Substitutions in a minibinder against a Nitrosomonas DUF4154 domain-containing protein

Target sequence: MANADEPVEYKVKAAFIYNFIAFTQWPEETGQTLNVCFHGEDYFENEIDKLQHRSVNNHQLSVIRTDSIDQLQDCQVVFFSKSEREKFPALLDALQDKPVLTLADSPDAAAQGIAINMVLVNEKIVFEINLNRARSSGLNISARLLNLATKVY

Starting minibinder sequence: RIKAPYDEATGEFKNLEGEVEIDGQTVTAYAFEGKDENGETAFHLLVERDGKVQIYEYDPETDEATLVLEN

Here is the predicted structure of the unmutated complex.
Amino acid sequence: MANADEPVEYKVKAAFIYNFIAFTQWPEETGQTLNVCFHGEDYFENEIDKLQHRSVNNHQLSVIRTDSIDQLQDCQVVFFSKSEREKFPALLDALQDKPVLTLADSPDAAAQGIAINMVLVNEKIVFEINLNRARSSGLNISARLLNLATKVY
Amino acid sequence: RIKAPYDEATGEFKNLEGEVEIDGQTVTAYAFEGKDENGETAFHLLVERDGKVQIYEYDPETDEATLVLEN
């Protein structure tokens, strides 16, 4: 196996995004398509293109890259890149109480209100969940996934 | 059977991505660190298999993996 660097790291993180979606339930009115939006600098490159048209549970995924805050309102999942870390308060406020699963891979992102944060520690992924954020968004994250998180807020 | 590459030099699972054998199938697995049923740190593998997302908990002492979550 090749030594891990930024491309491998983001391949693995893309797989975890799919995993987080698989263990989250949106409100019934959400419909069949989940718009998975990527906001900020694109560290994933073609790895997130592999999510396009994939099925998960009874949903089909559609990948959207956007820097428009207005377009985030149409998303069911938003990943905020590290480049957006200083903007998290404003971005999260814009999505307050909307059924949007917010994701990041930035230090302290879950404590700041991101619903699920991924951190690379010692060649392993760990994830933290802000349960208060998920509940206020009307999302149901699997209790078994919550038990696996290294920290839950 | 799952064979996670345990690195004796670091005492850690070295690779984020690897191939493992489950029920006679070679599949890609992604390593992560989570908590077991007792709240203790444990080694986990994320696997996509049979059209599902599966999470296994790996015990390096017994070299066994247990399915703990599946959608």

All structures and effects were computed, not measured, each effect coming from a comparison of predicted interfaces.

(1) The first candidate was E12L+K14N+V68D. Binder E12 had formed a salt bridge with target K124, K14 had grazed target E123, and the V68 backbone had hydrogen-bonded to target R144. Swapping these in gave a weaker predicted binder, so the starting design remained the parent sequence. L12 made no stable contact, while D68 added a salt bridge to target R144. One ion pair thus replaced another, leaving the cause of the decline unclear.

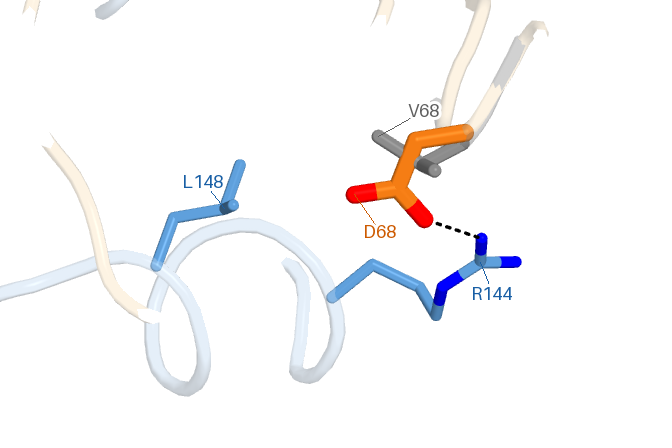
V68D beside target R144 and L148, with the old side chain gray, the new one orange and target residues blue. Throughout, dashed lines are the polar contacts of just the one model drawn; the discussion ignores those that don't recur across predictions.

(2) K35I+V68Q altered two residues whose backbones had hydrogen-bonded to target L148 and R144, respectively; K35 had also rested on target T150. The pair was predicted to leave the binder holding the target far less tightly and was discarded. No reliable pose emerged. Backbone bonds do not require a particular side chain, so the earlier contacts offered little explanation.

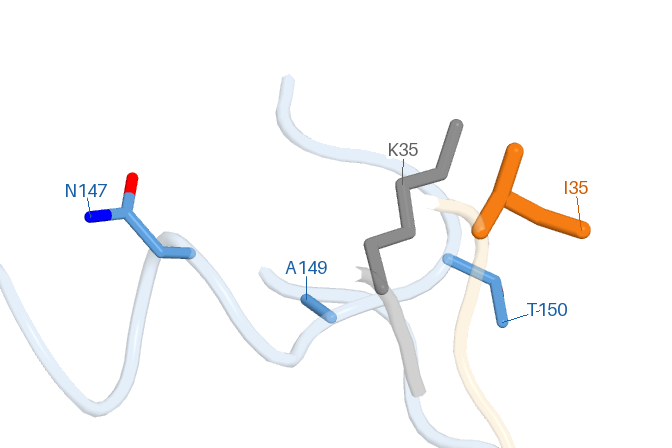
K35I beside target N147, A149 and T150.

(3) E12R+E17S replaced the glutamates paired with target K124 and K11. Following these substitutions, modelled binding was about as strong as before, and the parent sequence was kept. R12 lay against target N122 despite the like charge of nearby K124, and S17 brushed target V8 and V12. Neither salt bridge appeared essential, as is common for solvent-exposed ion pairs.

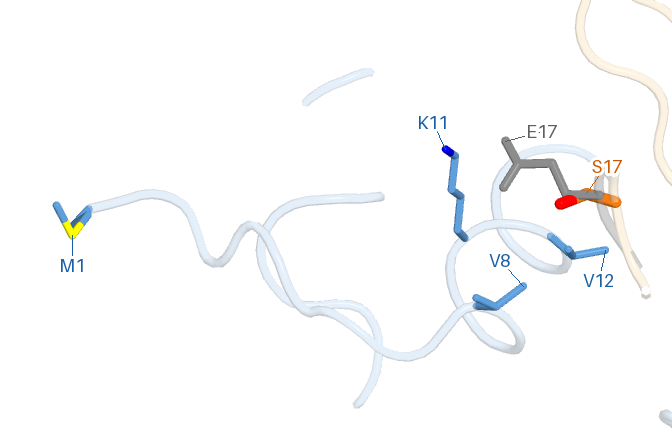
E17S beside target V8, K11 and V12.

(4) E12K+Y30K changed the partner of target K124 and a strand 2 tyrosine that had covered target V12 and A15. The model expected binding to fall sharply, and the candidate was dropped. It had no dependable pose. Since position 12 had just tolerated a positive charge, the likelier cause was lysine replacing an aromatic ring on a nonpolar helix face.

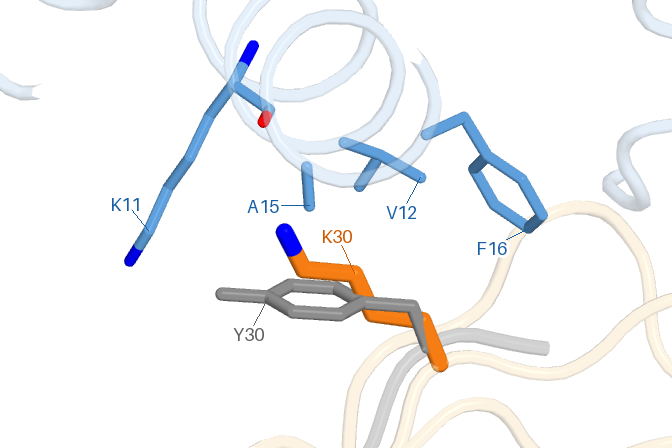
Y30K overlaid on the parent pose, beside target V12, A15 and F16.

(5) In L16P+A31P, the loop leucine had contacted target V12, L120, E123 and K124, whereas the strand 2 alanine had only skimmed target F16, K124 and I125. Under this variant, the predicted interaction was strongly favoured, and it became the parent sequence. P16 reached target V8 in place of K124, while P31 packed against target K124 and accepted a backbone hydrogen bond from I125. Binder Y30 gained target F16, and binder E33 formed a salt bridge with target K124. Proline restricts the backbone, so either substitution may have stiffened a shape suited to pairing with the target strand.

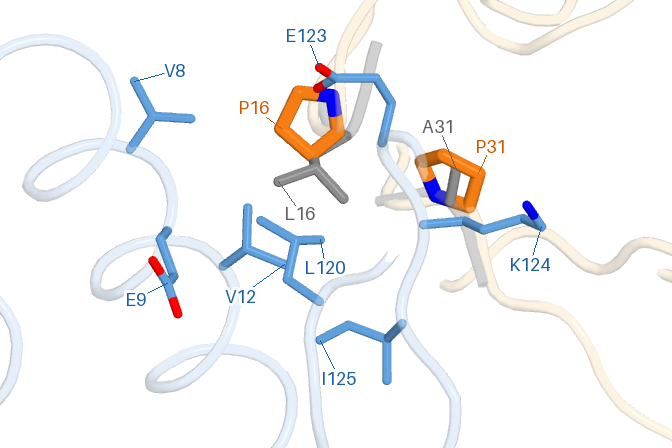
L16P+A31P beside target V8, V12, L120, K124 and I125.

(6) P5F+E48D changed a loop proline with no persistent target contact and a strand 3 glutamate paired with target R54. Predicted recognition improved over the parent sequence, and both substitutions were carried forward. F5 remained uninvolved, and the shorter D48 kept the salt bridge. Elsewhere in the binder, E12 paired with target K124 while F13 lost its packing there. These small shifts did not clearly explain the gain.

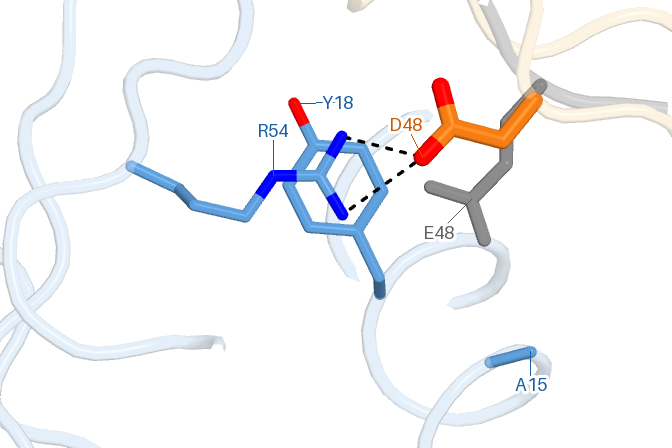
E48D beside target A15, Y18 and R54.

(7) In E17V+H44F+G51N, E17 had paired with target K11, H44 had lain on target L148, and G51 had grazed target Y18 and R54. Swapping in all three produced a stronger predicted binder, which became the parent sequence. V17 settled on target V12, F44 retained target L148, and N51 stayed peripheral. Matching nonpolar side chains to nonpolar target residues plausibly helped, although no substitution was tested alone.

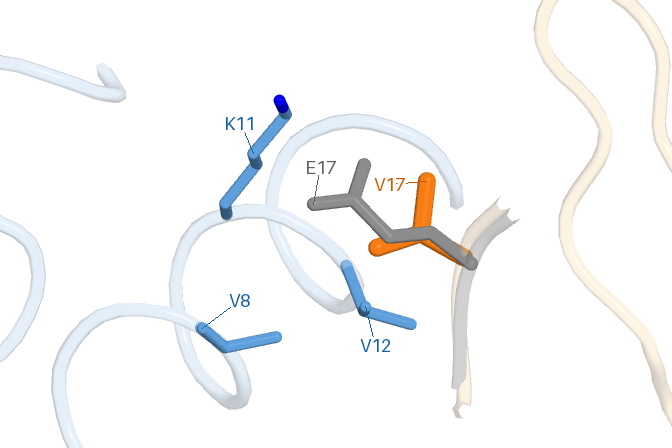
E17V beside target V8, K11 and V12.

(8) The next candidate was E12S+G34F+N51Q. E12 by then rested on target N122, G34 lay marginally against target L148 and T150, and N51 skimmed target Y18, R54 and S55. These substitutions were predicted to loosen binding greatly and were not retained. F34 packed on target L148 and A149, but binder P16 lost target V12 and L120, and binder Y30 lost target F16. A ring in place of glycine may have levered the binder away from these contacts.

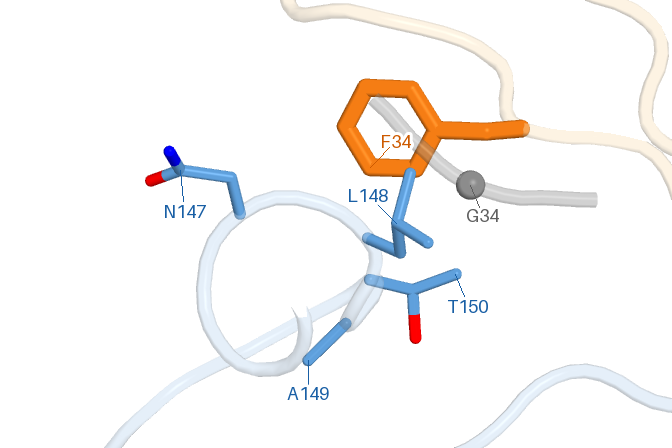
G34F beside target L148, A149 and T150.

(9) P31I+I55G+N71L affected three contact sites: P31 on target K124 and I125, I55 on target L148, and the terminal N71, which lay on target A22 and F23 and hydrogen-bonded to N57. Following these substitutions, computed binding was far weaker, and the parent sequence stood. The model could not place the binder confidently. Losing the proline's rigidity, the isoleucine's bulk or the asparagine's hydrogen bond could each have contributed.

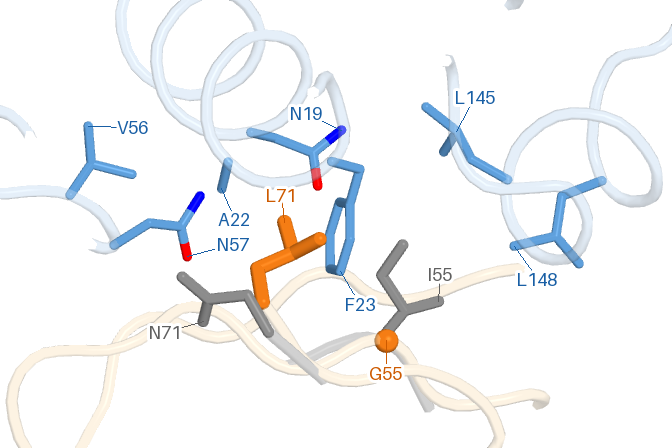
N71L and I55G overlaid on the parent pose, beside target A22, F23, N57 and L148.

(10) In N15D+L46F, N15 had brushed target E123, and L46 had packed against target F16 and N19. The model expected binding to hold roughly level, and neither substitution was adopted. D15 remained marginal, while F46 kept both contacts and added target A15. The site apparently had room for a ring but gained little from it.

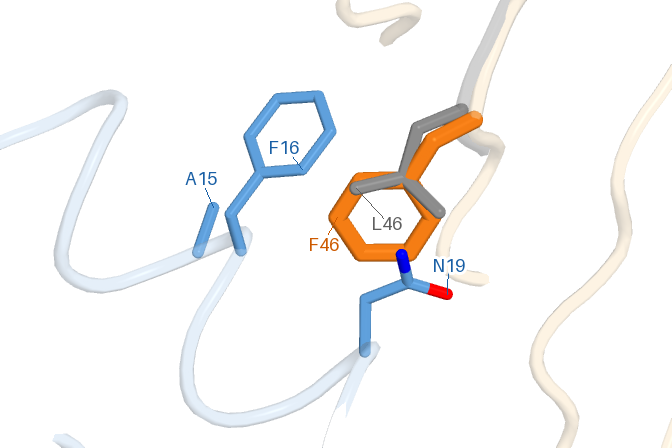
L46F beside target A15, F16 and N19.

(11) E12L+F44G+L69F replaced residues that had touched, in turn, target N122, target L148, and target F23, R144 and L145. Under this variant, the modelled interaction was disfavoured, and the parent sequence was kept. L12 and G44 made no lasting contact, and F69 lost target L145. Binder K35 also lost its backbone bond to target L148, and binder N71 slipped off target A22 and F23. Poorer hydrophobic packing around target L145 and L148 was a plausible cause.

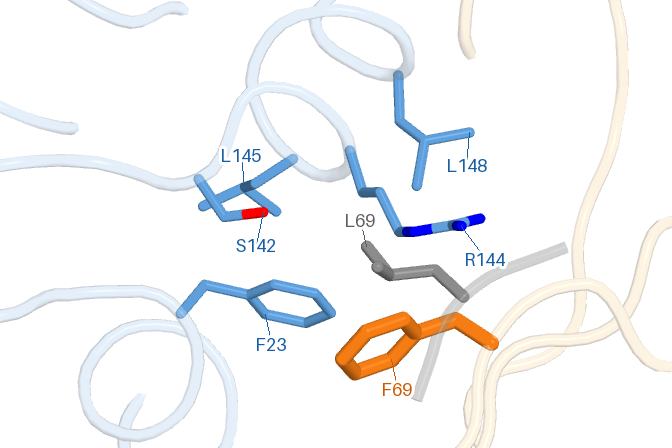
L69F beside target F23, R144, L145 and L148.

(12) E12S+K14Y altered loop residues that had rested on target N122 and grazed target E123, respectively. Predicted recognition was about equal to that of the parent sequence, which was retained. S12 hydrogen-bonded to the backbone of target N122, and Y14 stayed marginal. This tolerance suggested that G34F or N51Q, rather than E12S, had caused the decline in candidate 8.

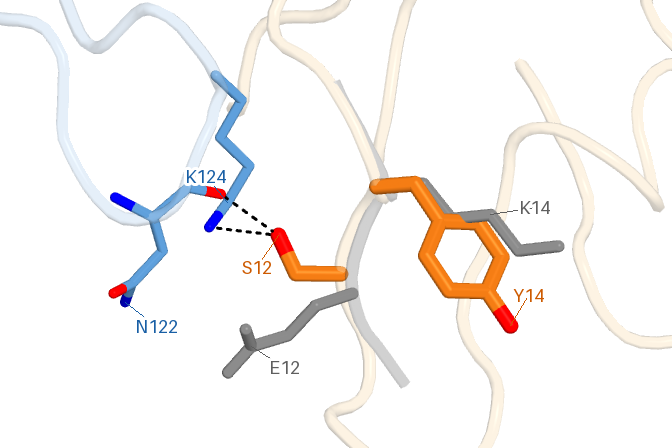
E12S+K14Y beside target N122 and K124.

(13) N51Y+N71Y replaced one asparagine lying loosely near target Y18, R54 and S55 and another engaging target A22, F23 and N57. Swapping in the tyrosines gave a weaker predicted binder, which was set aside. Y51 found no stable partner, and Y71 kept only target F23. Binder V53 and L69 lost target A22 and L145, respectively, suggesting that the added bulk disturbed neighbouring packing.

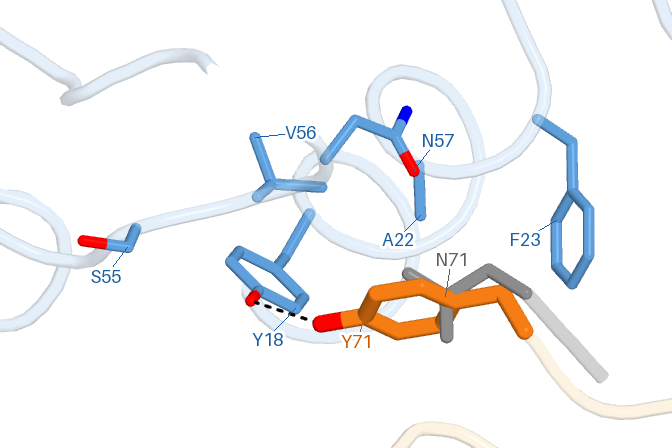
N71Y beside target A22, F23 and N57.

(14) F13L+N71D changed a loop residue that had skimmed target N122, E123 and K124, along with the asparagine bonded to target N57. The pair was predicted to leave binding less tight and was not kept. L13 packed on target K124, while binder P31 lost that contact. D71 retained target A22 and F23 but not the hydrogen bond, perhaps because aspartate lacks the amide donor. Either change could have accounted for the decline.

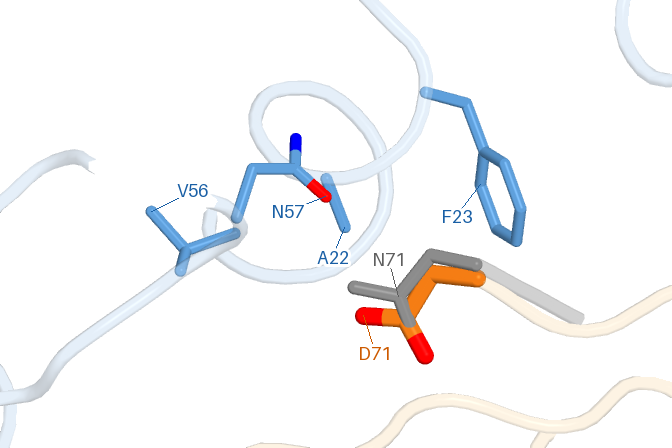
N71D beside target A22, F23 and N57.

(15) In F43M+L46H, both on strand 3, F43 had lain against target K124 and L46 against target F16 and N19. Following these substitutions, predicted binding was about as strong as before, and the parent sequence was unchanged. M43 and H46 preserved those contacts, with H46 adding target A15. Both positions seemed to depend more on filling space than on an exact side chain.

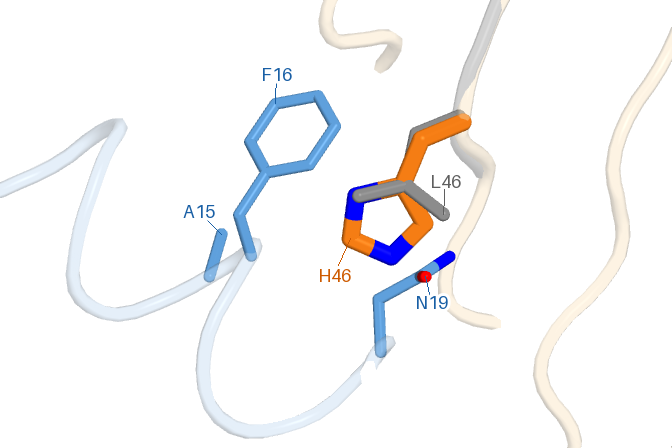
L46H beside target A15, F16 and N19.

(16) G34L+L69Y enlarged the glycine near target L148 and T150 and the leucine seated among target F23, R144 and L145. The model expected binding to fall steeply, and the candidate was rejected. No trustworthy pose was obtained. Together with candidates 8 and 11, this suggested limited room at one or both positions, although neither was varied alone.

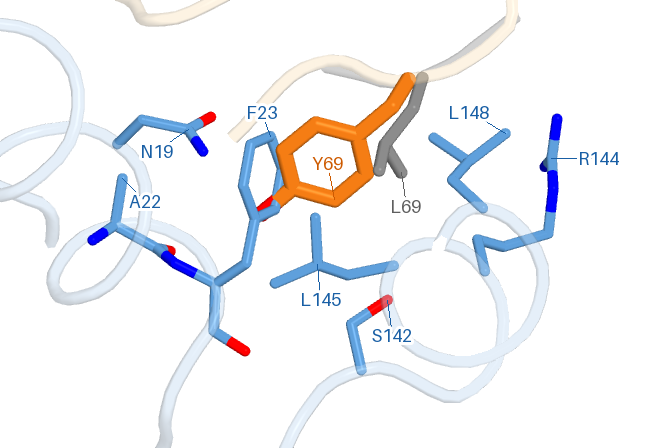
G34L+L69Y shown at L69Y, overlaid on the parent pose beside target F23, R144 and L145.

(17) In F32P+I55V+N71F, F32 had contacted target F16, I125, F127 and L148, I55 had touched target L148, and N71 had engaged target A22, F23 and N57. Under this variant, the predicted interaction was strongly disfavoured, and the parent sequence remained. The binder docked differently, with P32 on target F23, V55 on target A15 and Y18, and F71 near target K11 and L51. Proline at position 32 removed both a central aromatic ring and a backbone donor, which may have undone the original fit.

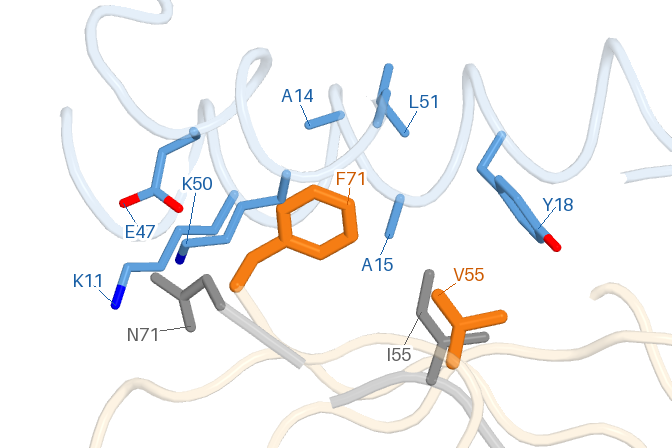
N71F and I55V beside target K11, A15, Y18 and L51, with the parent binder overlaid on the candidate's pose.

(18) F32Q+F43Q replaced the ring lying among target F16, I125, F127 and L148 and the ring on target K124. Modelled recognition was far poorer than in the parent sequence, which was kept. Q32 hydrogen-bonded to the backbone of target L148 but lost I125, and Q43 disengaged. Binder P16 lost target L120 and E123, and binder P31 no longer packed on target K124. New polar contacts, including a salt bridge from binder E37 to target R144, apparently could not replace the hydrophobic packing.

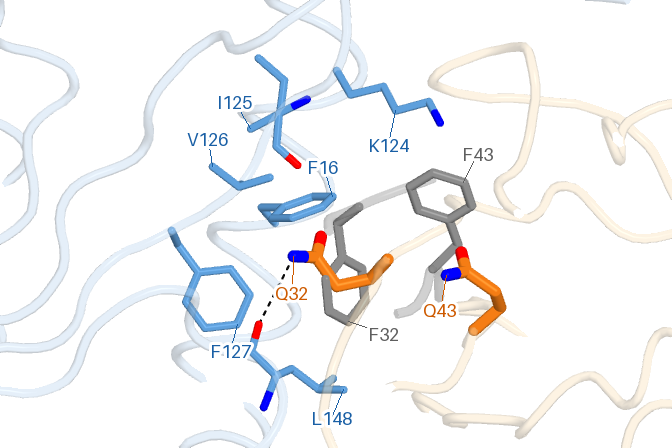
F32Q+F43Q beside target F16, K124, I125, F127 and L148.

(19) V17P+I55F changed residues that had rested on target V12 and L148, respectively. Swapping these in gave a much weaker predicted binder, which was discarded. F55 spread onto target N19, F23 and L145, but P17 only brushed the target helix, and binder P16 lost target V8, V12 and L120. Consecutive prolines may have distorted the loop, or the larger ring may have tilted the binder.

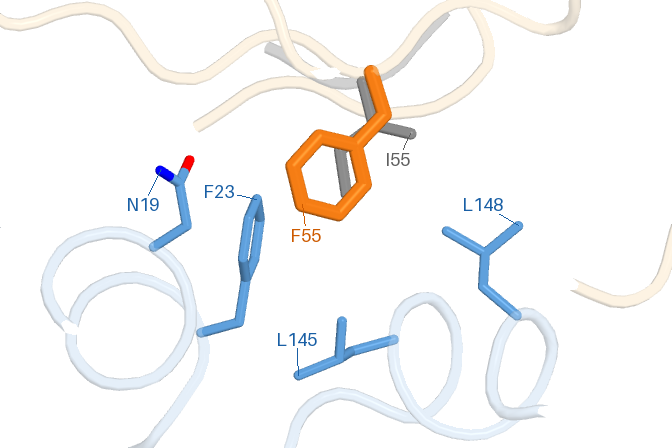
I55F beside target N19, F23, L145 and L148.

Candidate 7 was the best design overall. It carried P5F+L16P+E17V+A31P+H44F+E48D+G51N, had a confidently modelled interface, and was predicted to bind far better than the starting design.

Final minibinder sequence: RIKAFYDEATGEFKNPVGEVEIDGQTVTAYPFEGKDENGETAFFLLVDRDNKVQIYEYDPETDEATLVLEN

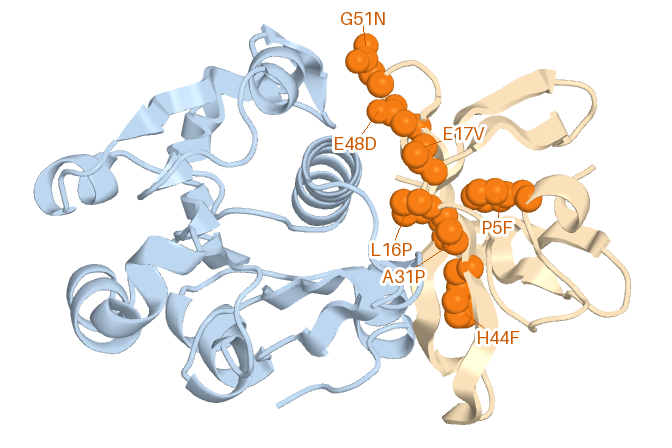
The final complex, with the target pale blue, the binder pale orange and side chains that differ from the start as orange spheres.

The predictions favoured a binder that covered the target's nonpolar surface while making backbone hydrogen bonds to it, from binder P31 and E33 to target I125 and from binder K35 to target L148. At the centre, they favoured an aromatic ring at binder position 32 against target F16, I125, F127 and L148. Compact nonpolar P16 and V17, with aromatic Y30, suited the helix face around target V12. Binder F44, I55 and L69 supplied hydrophobic packing around target L145 and L148, and V53 lay over target A22 and F23. At the edges, the best design used an acid at position 48 for target R54 and asparagine at position 71 for target N57. Binder position 46 accepted leucine, phenylalanine or histidine, position 43 accepted methionine, and position 12 accepted several polar residues.

The predictions argued against lysine at binder position 30, glutamine or proline at 32, bulk at 34, aromatic rings at 69, glycine at 44 or 55, and replacement of N71. Because substitutions were always combined, these assignments remained inferences. Across the series, new contacts did not improve predicted binding when established hydrophobic packing was lost with them.